Researcher: The target is a phosphotyrosine protein phosphatase I domain-containing protein from Cucujiformia, possibly just one domain of it.

Target: MQIEDEDFLEFDYIFGMDDKNISNLKGQQPPESRAKILLLGDFDPEGDKIIRDPYYDSGSEGFEKCYQQCVRSCNGFLDQLEQGKI

Starting nanobody: QVQLVESGGGLVQAGGSLRLSCAVSGRTFSTLAMGWFRQAPGKEREFVAGILSSGGGTYVADSAKGRFTISRDNAKNSVYLQMDSLKPEDTALYYCAAMMFIVSSGGRIIPVPLYWGQGTQVTVSS

This is the structural model for those sequences.
């Protein structure tokens, strides 16, 4: 599922994996979209801000690491949201 | 903590319908996306459908488009999967999940499941 212009209108938050990803998303965002575009790794309690996309990896190790980083960062985001920090 | 309990699975003939329910308890239901995944014997668990916390945005896997509809009732803390025109290949253990969506470097929307239910079996006979 590719992100489309309509999706920007449905999300409150859109998370990218690295800085180039964020730049591309901000460039694609329609002017009427109020979604906040954030780097997912900013919420990682272990401080790993960049999540490498394992799409072209030949083994499963990259996918597992990416998944663990994503889950950790998602939980960090939810914790901050519940604490009123964002 | 988020707790998810699925129900509504069962045995149905091809062409039939089932409605799966997921009762959600915990403090984060209104802030999380919800979805359904399934796992057939010998296969990897796969995404079926997802719905944003607002209830406005839905995503359905290509194998289920036009046949399955996801919905949520925030007042009842519940998520539903209406499955119509069922086929034998839909036979699987169906899991409710609380999740978030992210966007990959290639621009793909990817579900990140955070909490899982125990699953409900759907069996479609030919």
């Amino acid at each position: 599922m590719q992100i489309e212009d309509e999706d920007f209108l449905e999300f409150d938050y859109i998370f990218g994996m690295d800085d180039k990803n964020i730049s591309n998303l901000k460039g694609q965002q329609p002017p009427e979209s109020r979604a906040k575009i954030l780097l997912l790794g900013d919420f990682d309690p272990e401080g790993d801000k960049i999540i490498r996309d394992p799409y072209y990896d030949s083994g499963s190790e990259g996918f597992e690491k990416c998944y663990q980083q994503c889950v950790r960062s998602c939980n960090g985001f939810l914790d901050q949201l519940e604490q009123g920090k964002i | 903590q988020v707790q998810l309990v699925e129900s509504g699975g069962g045995l149905v003939q091809a062409g039939g319908s089932l409605r799966l329910s997921c009762a959600v308890s915990g403090r984060t239901f209104s802030t999380l996306a919800m979805g359904w995944f399934r796992q057939a014997p010998g296969k990897e668990r796969e995404f079926v459908a997802g719905i944003l916390s607002s209830g406005g945005g839905t995503y359905v896997a290509d194998s289920a488009k036009g046949r399955f509809t996801i919905s949520r009732d925030n007042a009842k803390n519940s998520v539903y999967l209406q499955m119509d025109s069922l086929k034998p290949e839909d036979t699987a253990l169906y899991y409710c999940a609380a999740m978030m969506f992210i966007v990959s470097s290639g621009g793909r929307i990817i579900p990140v499941p955070l909490y899982w239910g125990q699953g409900t079996q759907v069996t479609v006979s030919s």

How does the nanobody sit?

Modeller: Every structure and binding effect here, however plausible, is a prediction and not a measurement. With sequential numbering, CDR3 spans the target's N-terminus, Phe15 strand and Cys70–Glu82 helical stretch. CDR1 meets that stretch's end, while CDR2 lies against target Asp7, Glu10 and Phe11. Substitutions are always the nanobody's; the residues they contact are the target's.

Researcher: What about valine in place of Leu52, leucine in place of Arg108 and alanine in place of Leu114?

Modeller: The originals touch Glu10 and Phe11, Tyr55, and Val71 and Cys74, respectively. This candidate is far inferior to the start by the score. Glu10, Tyr55 and Val71 lose those partners, and new contacts, including Ala114 with Asn75 and Leu78, apparently cannot compensate.

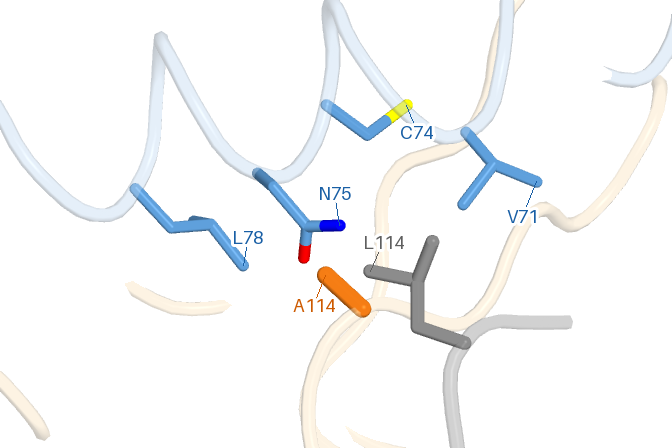
Alanine in place of Leu114 near Val71 and Cys74, with old side chains gray, new ones orange and target residues blue. Throughout, dashed lines are the polar contacts of just the one model drawn; a bond that most other predictions lack is treated as absent in the text.

Researcher: Tyrosine in place of Leu32, and isoleucine in place of Val103?

Modeller: Leu32 meets Leu78; Val103 touches Ile3 and Leu25 and pairs its backbone with Phe15. By the score this is superior, and becomes the current lead. Both positions keep their partners, so larger side chains may simply fill the space better.

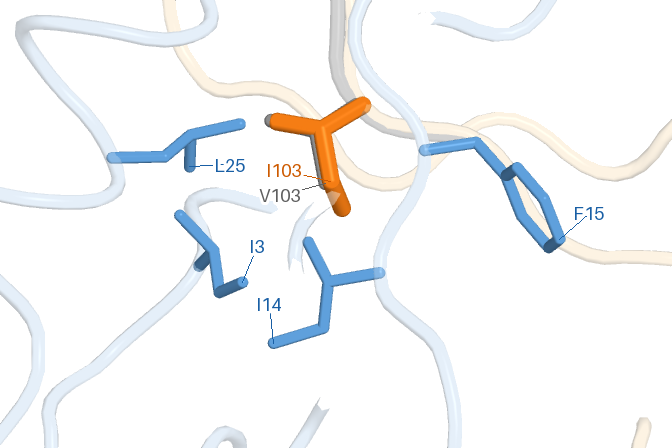
Isoleucine in place of Val103, with target Ile3, Phe15 and Leu25.

Researcher: Asparagine in place of Thr31, leucine in place of Met100, arginine in place of Ile109?

Modeller: Thr31 touches Leu81; Met100 covers Phe15, Cys74, Phe77 and Leu78; Ile109 meets Gln2 and Ile3, its backbone bonding to Met1. The candidate is superior, so all three join the current lead. Asn31 keeps Leu81 and Leu100 gives up Phe15. Arg109 reaches Phe11, hydrogen-bonds to Gln2's backbone and forms a salt bridge with Asp7. Complementary charge plausibly helps, though no substitution is isolated.

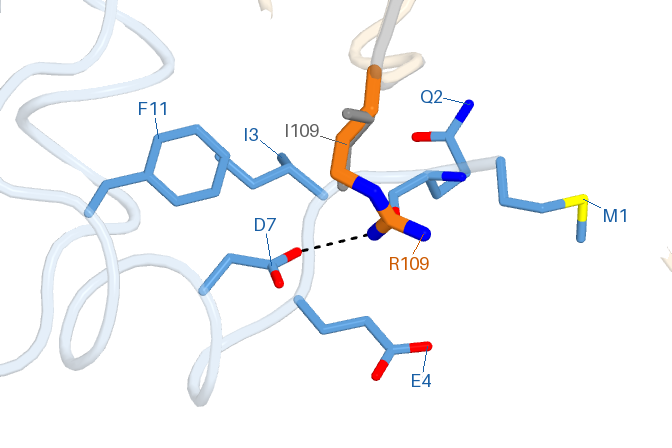
Arginine in place of Ile109, with target Gln2, Asp7 and Phe11.

Researcher: Glutamine in place of Arg27, isoleucine in place of Phe101, leucine in place of Ile102?

Modeller: Arg27 now only grazes Glu82, Phe101 rests on Phe11, and Ile102 meets Phe15 and Leu40. The score rates this far inferior. Gln27 contacts Glu82 and Leu102 adds Gly16 and Met17. Ile101 still touches Phe11, but perhaps less snugly than an aromatic ring.

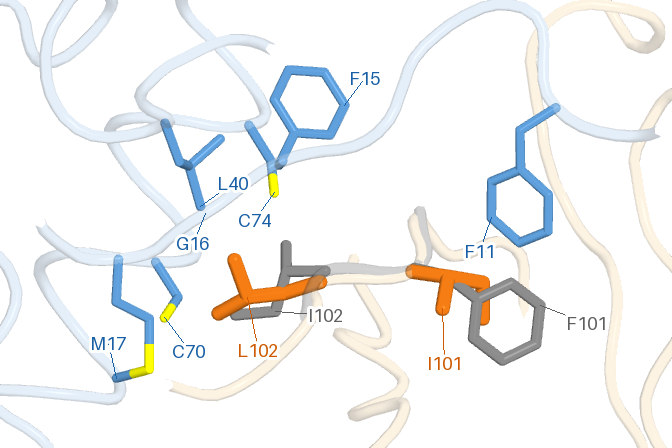
Leucine in place of Ile102 and isoleucine in place of Phe101, near target Phe11, Phe15 and Leu40.

Researcher: Valine in place of Ala33, with leucine in place of Ser53?

Modeller: Ala33 has no lasting contact, and Ser53 brushes Asp12. This is about level by the score, so the current lead stays. Val33 reaches Phe11 and nanobody Phe29 gains hydrophobic partners, but losses at Asp7, Phe77 and Leu81 may offset that.

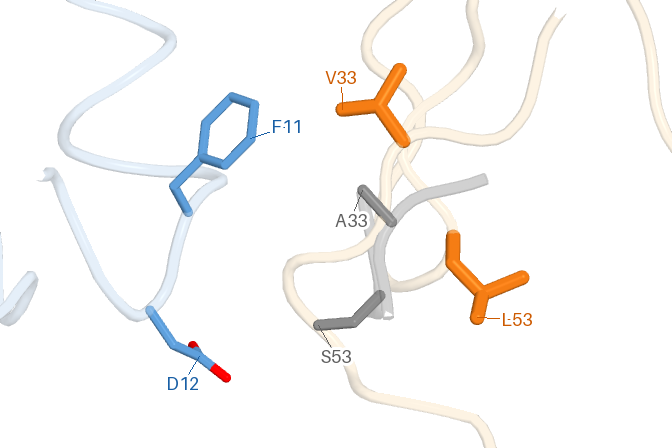
Valine in place of Ala33 and leucine in place of Ser53, near target Phe11 and Asp12.

Researcher: Tyrosine in place of Arg27, leucine in place of Asn31, phenylalanine in place of Leu100?

Modeller: The old residues skim Glu82, touch Leu81, and cover Cys74, Phe77 and Leu78, respectively. The result is inferior. Tyr27 hydrogen-bonds to Glu82, Leu31 shifts to Leu78 and Phe100 adds Phe15. Yet nanobody Val112 loses Cys74 and Arg109 loses Phe11, suggesting the extra bulk displaces CDR3.

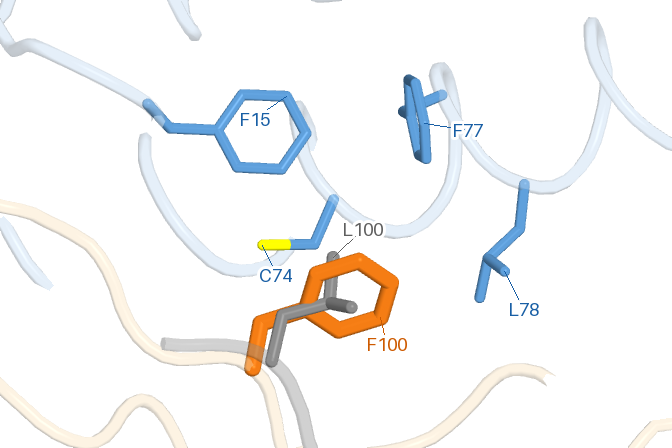
Phenylalanine in place of Leu100, among target Phe15, Cys74, Phe77 and Leu78.

Researcher: Alanine in place of Leu100, isoleucine in place of Arg109, leucine in place of Val112?

Modeller: Leu100 covers that hydrophobic patch, Arg109 pairs with Asp7, and Val112 touches Cys70, Val71 and Cys74. This candidate proves far inferior. Leu112 adds Tyr67, but Ala100 retains only Cys74 and the salt bridge disappears; both losses probably matter.

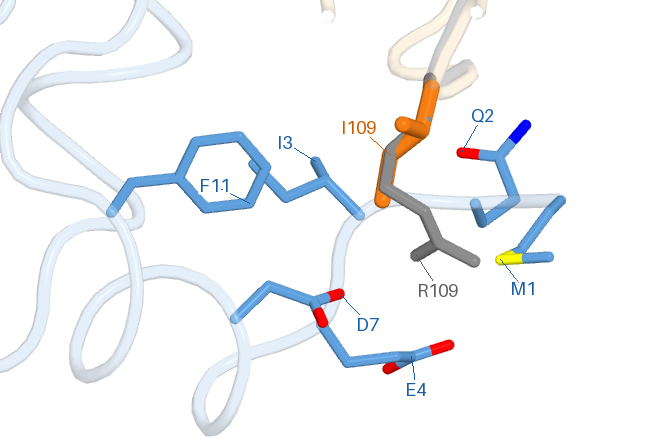
Isoleucine in place of Arg109, near target Gln2, Ile3 and Asp7.

Researcher: Tyrosine in place of Ser53, lysine in place of Arg108, phenylalanine in place of Arg109?

Modeller: Ser53 skims Asp12, Arg108 lies against Met1 and Tyr55, and Arg109 engages Gln2, Asp7 and Phe11. By the score, the combination is far inferior. Tyr53 hardly reaches Phe11 and Lys108 leaves Tyr55. Phe109 packs widely, but likely cannot make up for the lost charge pairing.

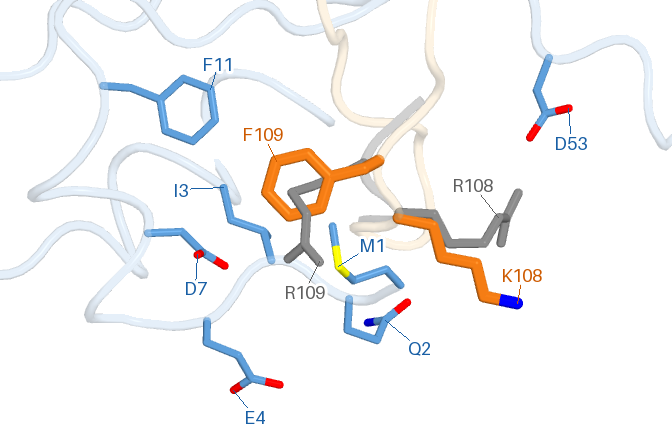
Phenylalanine in place of Arg109 and lysine in place of Arg108, near target Met1, Gln2 and Asp7.

Researcher: Valine in place of Tyr32, glutamine in place of Phe101, valine in place of Ile103?

Modeller: These touch Leu78, Phe11, and Ile3 and Leu25, respectively. The outcome is far inferior. Val32 scarcely reaches Leu78, Gln101 sets a polar group against Phe11, and Val103 keeps its partners with less bulk. Poorer hydrophobic coverage is a likely cause.

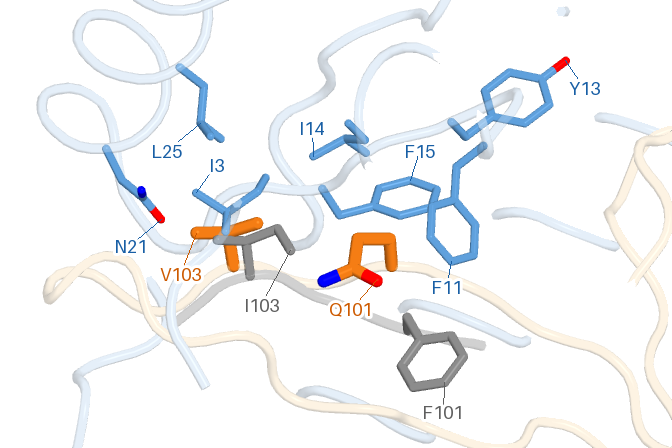
Valine in place of Ile103 and glutamine in place of Phe101, near target Ile3, Phe11 and Leu25.

Researcher: Serine in place of Tyr32, methionine in place of Tyr59, glutamate in place of Ile103?

Modeller: Tyr32 meets Leu78, Tyr59 hydrogen-bonds to Asp7, and Ile103 sits between Ile3 and Leu25. The score places this far below the current lead. Ser32 and Met59 make only glancing contact, while Glu103 puts charge among hydrophobic side chains, which is probably costly.

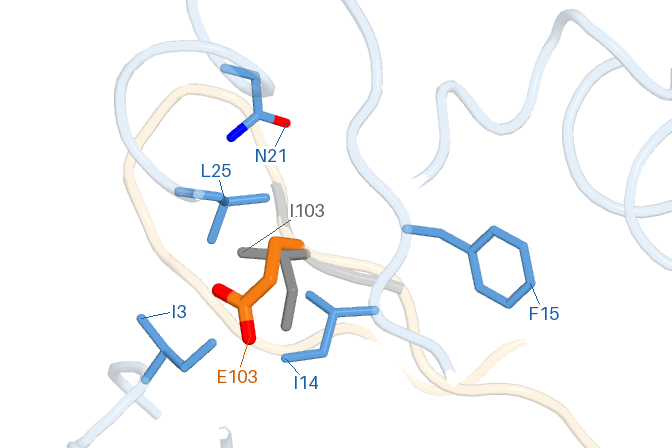
Glutamate in place of Ile103, near target Ile3, Phe15 and Leu25.

Researcher: Alanine in place of Gly57, and serine in place of Gly106?

Modeller: Gly57 grazes Glu10; Gly106's backbone bonds to Gln2. The score is essentially unchanged, so neither is kept. Ala57 leans on Glu10 and Ser106 preserves the bond, suggesting room for these small additions.

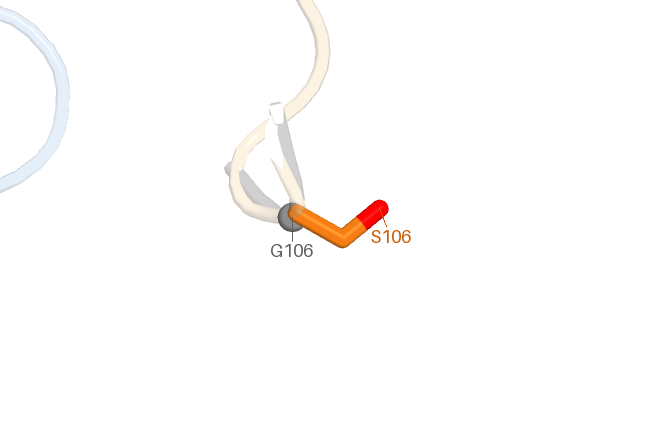
Serine in place of Gly106, with no target residue close enough to draw.

Researcher: Leucine in place of Ser53, together with alanine in place of Gly57?

Modeller: The originals brush Asp12 and Glu10. This pairing is far inferior, although each appeared in a level candidate. Leu53 still skims Asp12 and Ala57 meets Glu10; the contacts do not explain the drop.

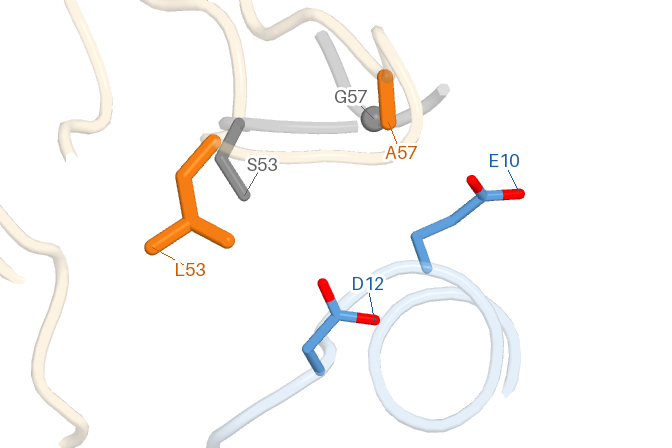
Alanine in place of Gly57 and leucine in place of Ser53, near target Glu10 and Asp12.

Researcher: Threonine in place of Gly55, with serine in place of Gly106?

Modeller: Gly55 has no regular partner, and Gly106 bonds to Gln2. The candidate comes out inferior, although Ser106 keeps that bond and Thr55 hydrogen-bonds to Glu10. CDR2 may need glycine's flexibility, but that is conjecture.

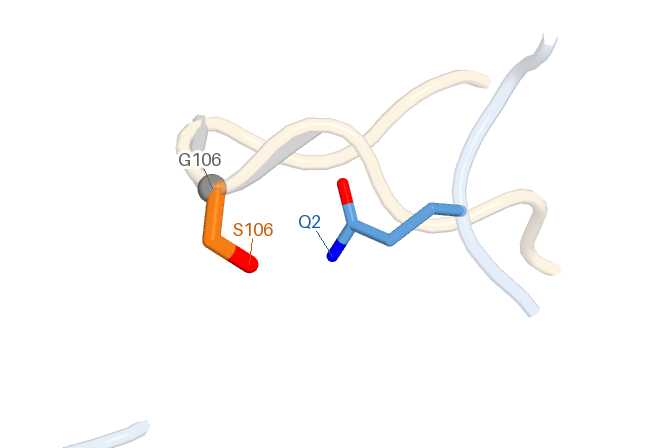
Serine in place of Gly106, beside target Gln2.

Researcher: Asparagine in place of Gly106, isoleucine in place of Gly107, histidine in place of Leu114?

Modeller: The glycines make backbone bonds with Gln2 and Ile3; Leu114 touches Val71 and Cys74. This is far inferior, and no reliable binding arrangement emerges. Bulk may disrupt the glycine turn, or histidine may suit the helix poorly.

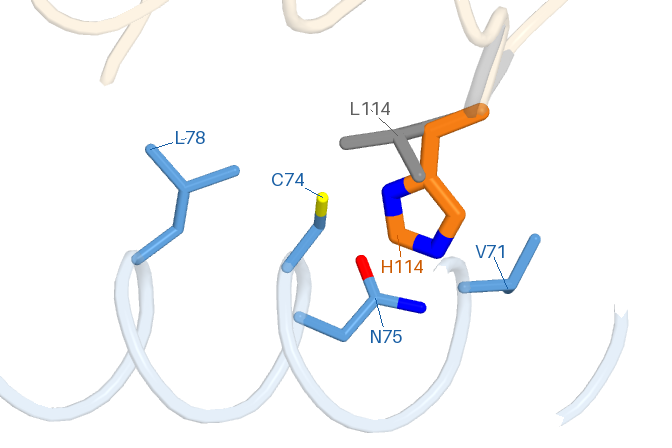
Histidine in place of Leu114, overlaid on the earlier pose near target Val71 and Cys74.

Researcher: Valine in place of Ile102, and aspartate in place of Ser104?

Modeller: Ile102 contacts Phe15 and Leu40; Ser104's backbone bonds to Asn21. The score shows a near tie, leaving the current lead standing. Those contacts survive. Asp104 approaches the like-charged Asp53, perhaps balanced by a hydrogen bond from nanobody Ser105 to that residue.

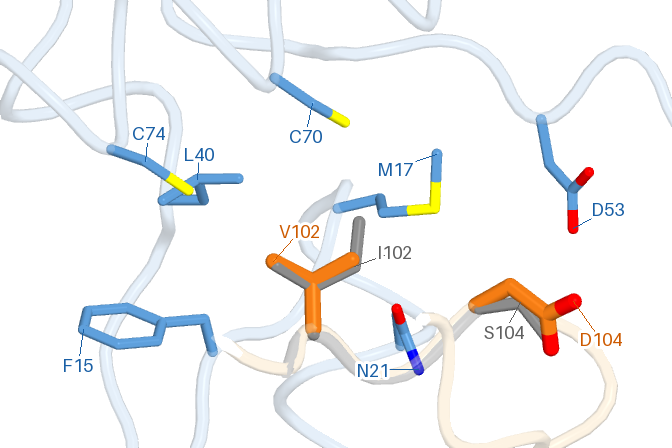
Valine in place of Ile102 and aspartate in place of Ser104, near target Phe15, Asn21, Leu40 and Asp53.

Researcher: Leucine in place of Tyr32, isoleucine in place of Met34, methionine in place of Leu100?

Modeller: Tyr32 and Leu100 share Leu78, Leu100 also meets Cys74 and Phe77, and Met34 has no stable target contact. By the score, this is far inferior. Leu32 keeps Leu78 and Met100 regains Phe15, while nanobody Arg109 loses Phe11. The two reversions may undo earlier gains, or Ile34 may disturb the nanobody's core.

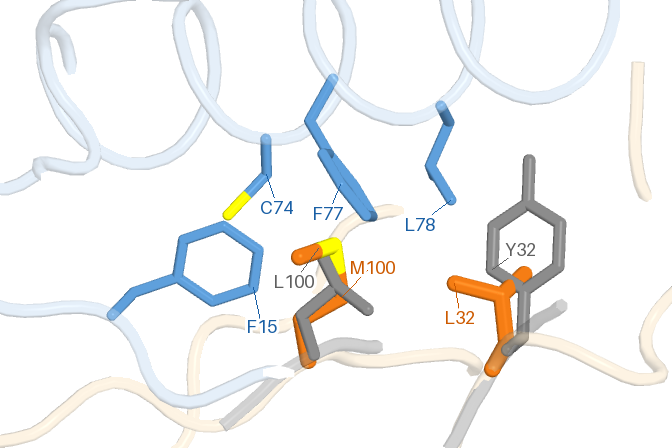
Methionine in place of Leu100 and leucine in place of Tyr32, near target Phe15, Phe77 and Leu78.

Researcher: Which design is best overall?

Modeller: The current lead, carrying Asn31, Tyr32, Leu100, Ile103 and Arg109. It is far superior to the start by the score, with a confidently predicted interface.

Final nanobody: QVQLVESGGGLVQAGGSLRLSCAVSGRTFSNYAMGWFRQAPGKEREFVAGILSSGGGTYVADSAKGRFTISRDNAKNSVYLQMDSLKPEDTALYYCAAMLFIISSGGRRIPVPLYWGQGTQVTVSS

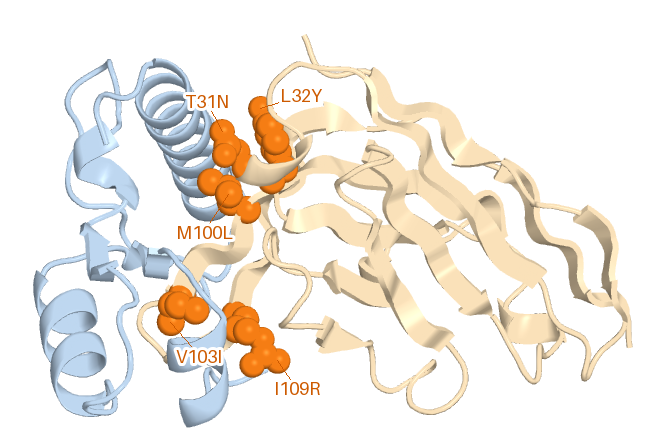
The final complex, with target pale blue, nanobody pale orange and substituted side chains as orange spheres.

Researcher: What does this target want?

Modeller: The predictions favor well-fitted hydrophobic side chains: Tyr32 and Leu100 against target Leu78, Phe101 and Leu52 on Phe11, isoleucine or valine at 102 by Phe15, Ile103 between Ile3 and Leu25, and Val112 and Leu114 along Val71 and Cys74. They favor Arg109 and Tyr59 facing the acidic Asp7, and small residues at 106 and 107 for backbone bonding to the target's N-terminus.

They disfavor shrinking position 32 or 100, burying charge at 103, and losing the ring at 101 or the charge at 109. These substitutions come in groups, so individual roles remain inferences, and extra contacts alone do not guarantee better predicted binding.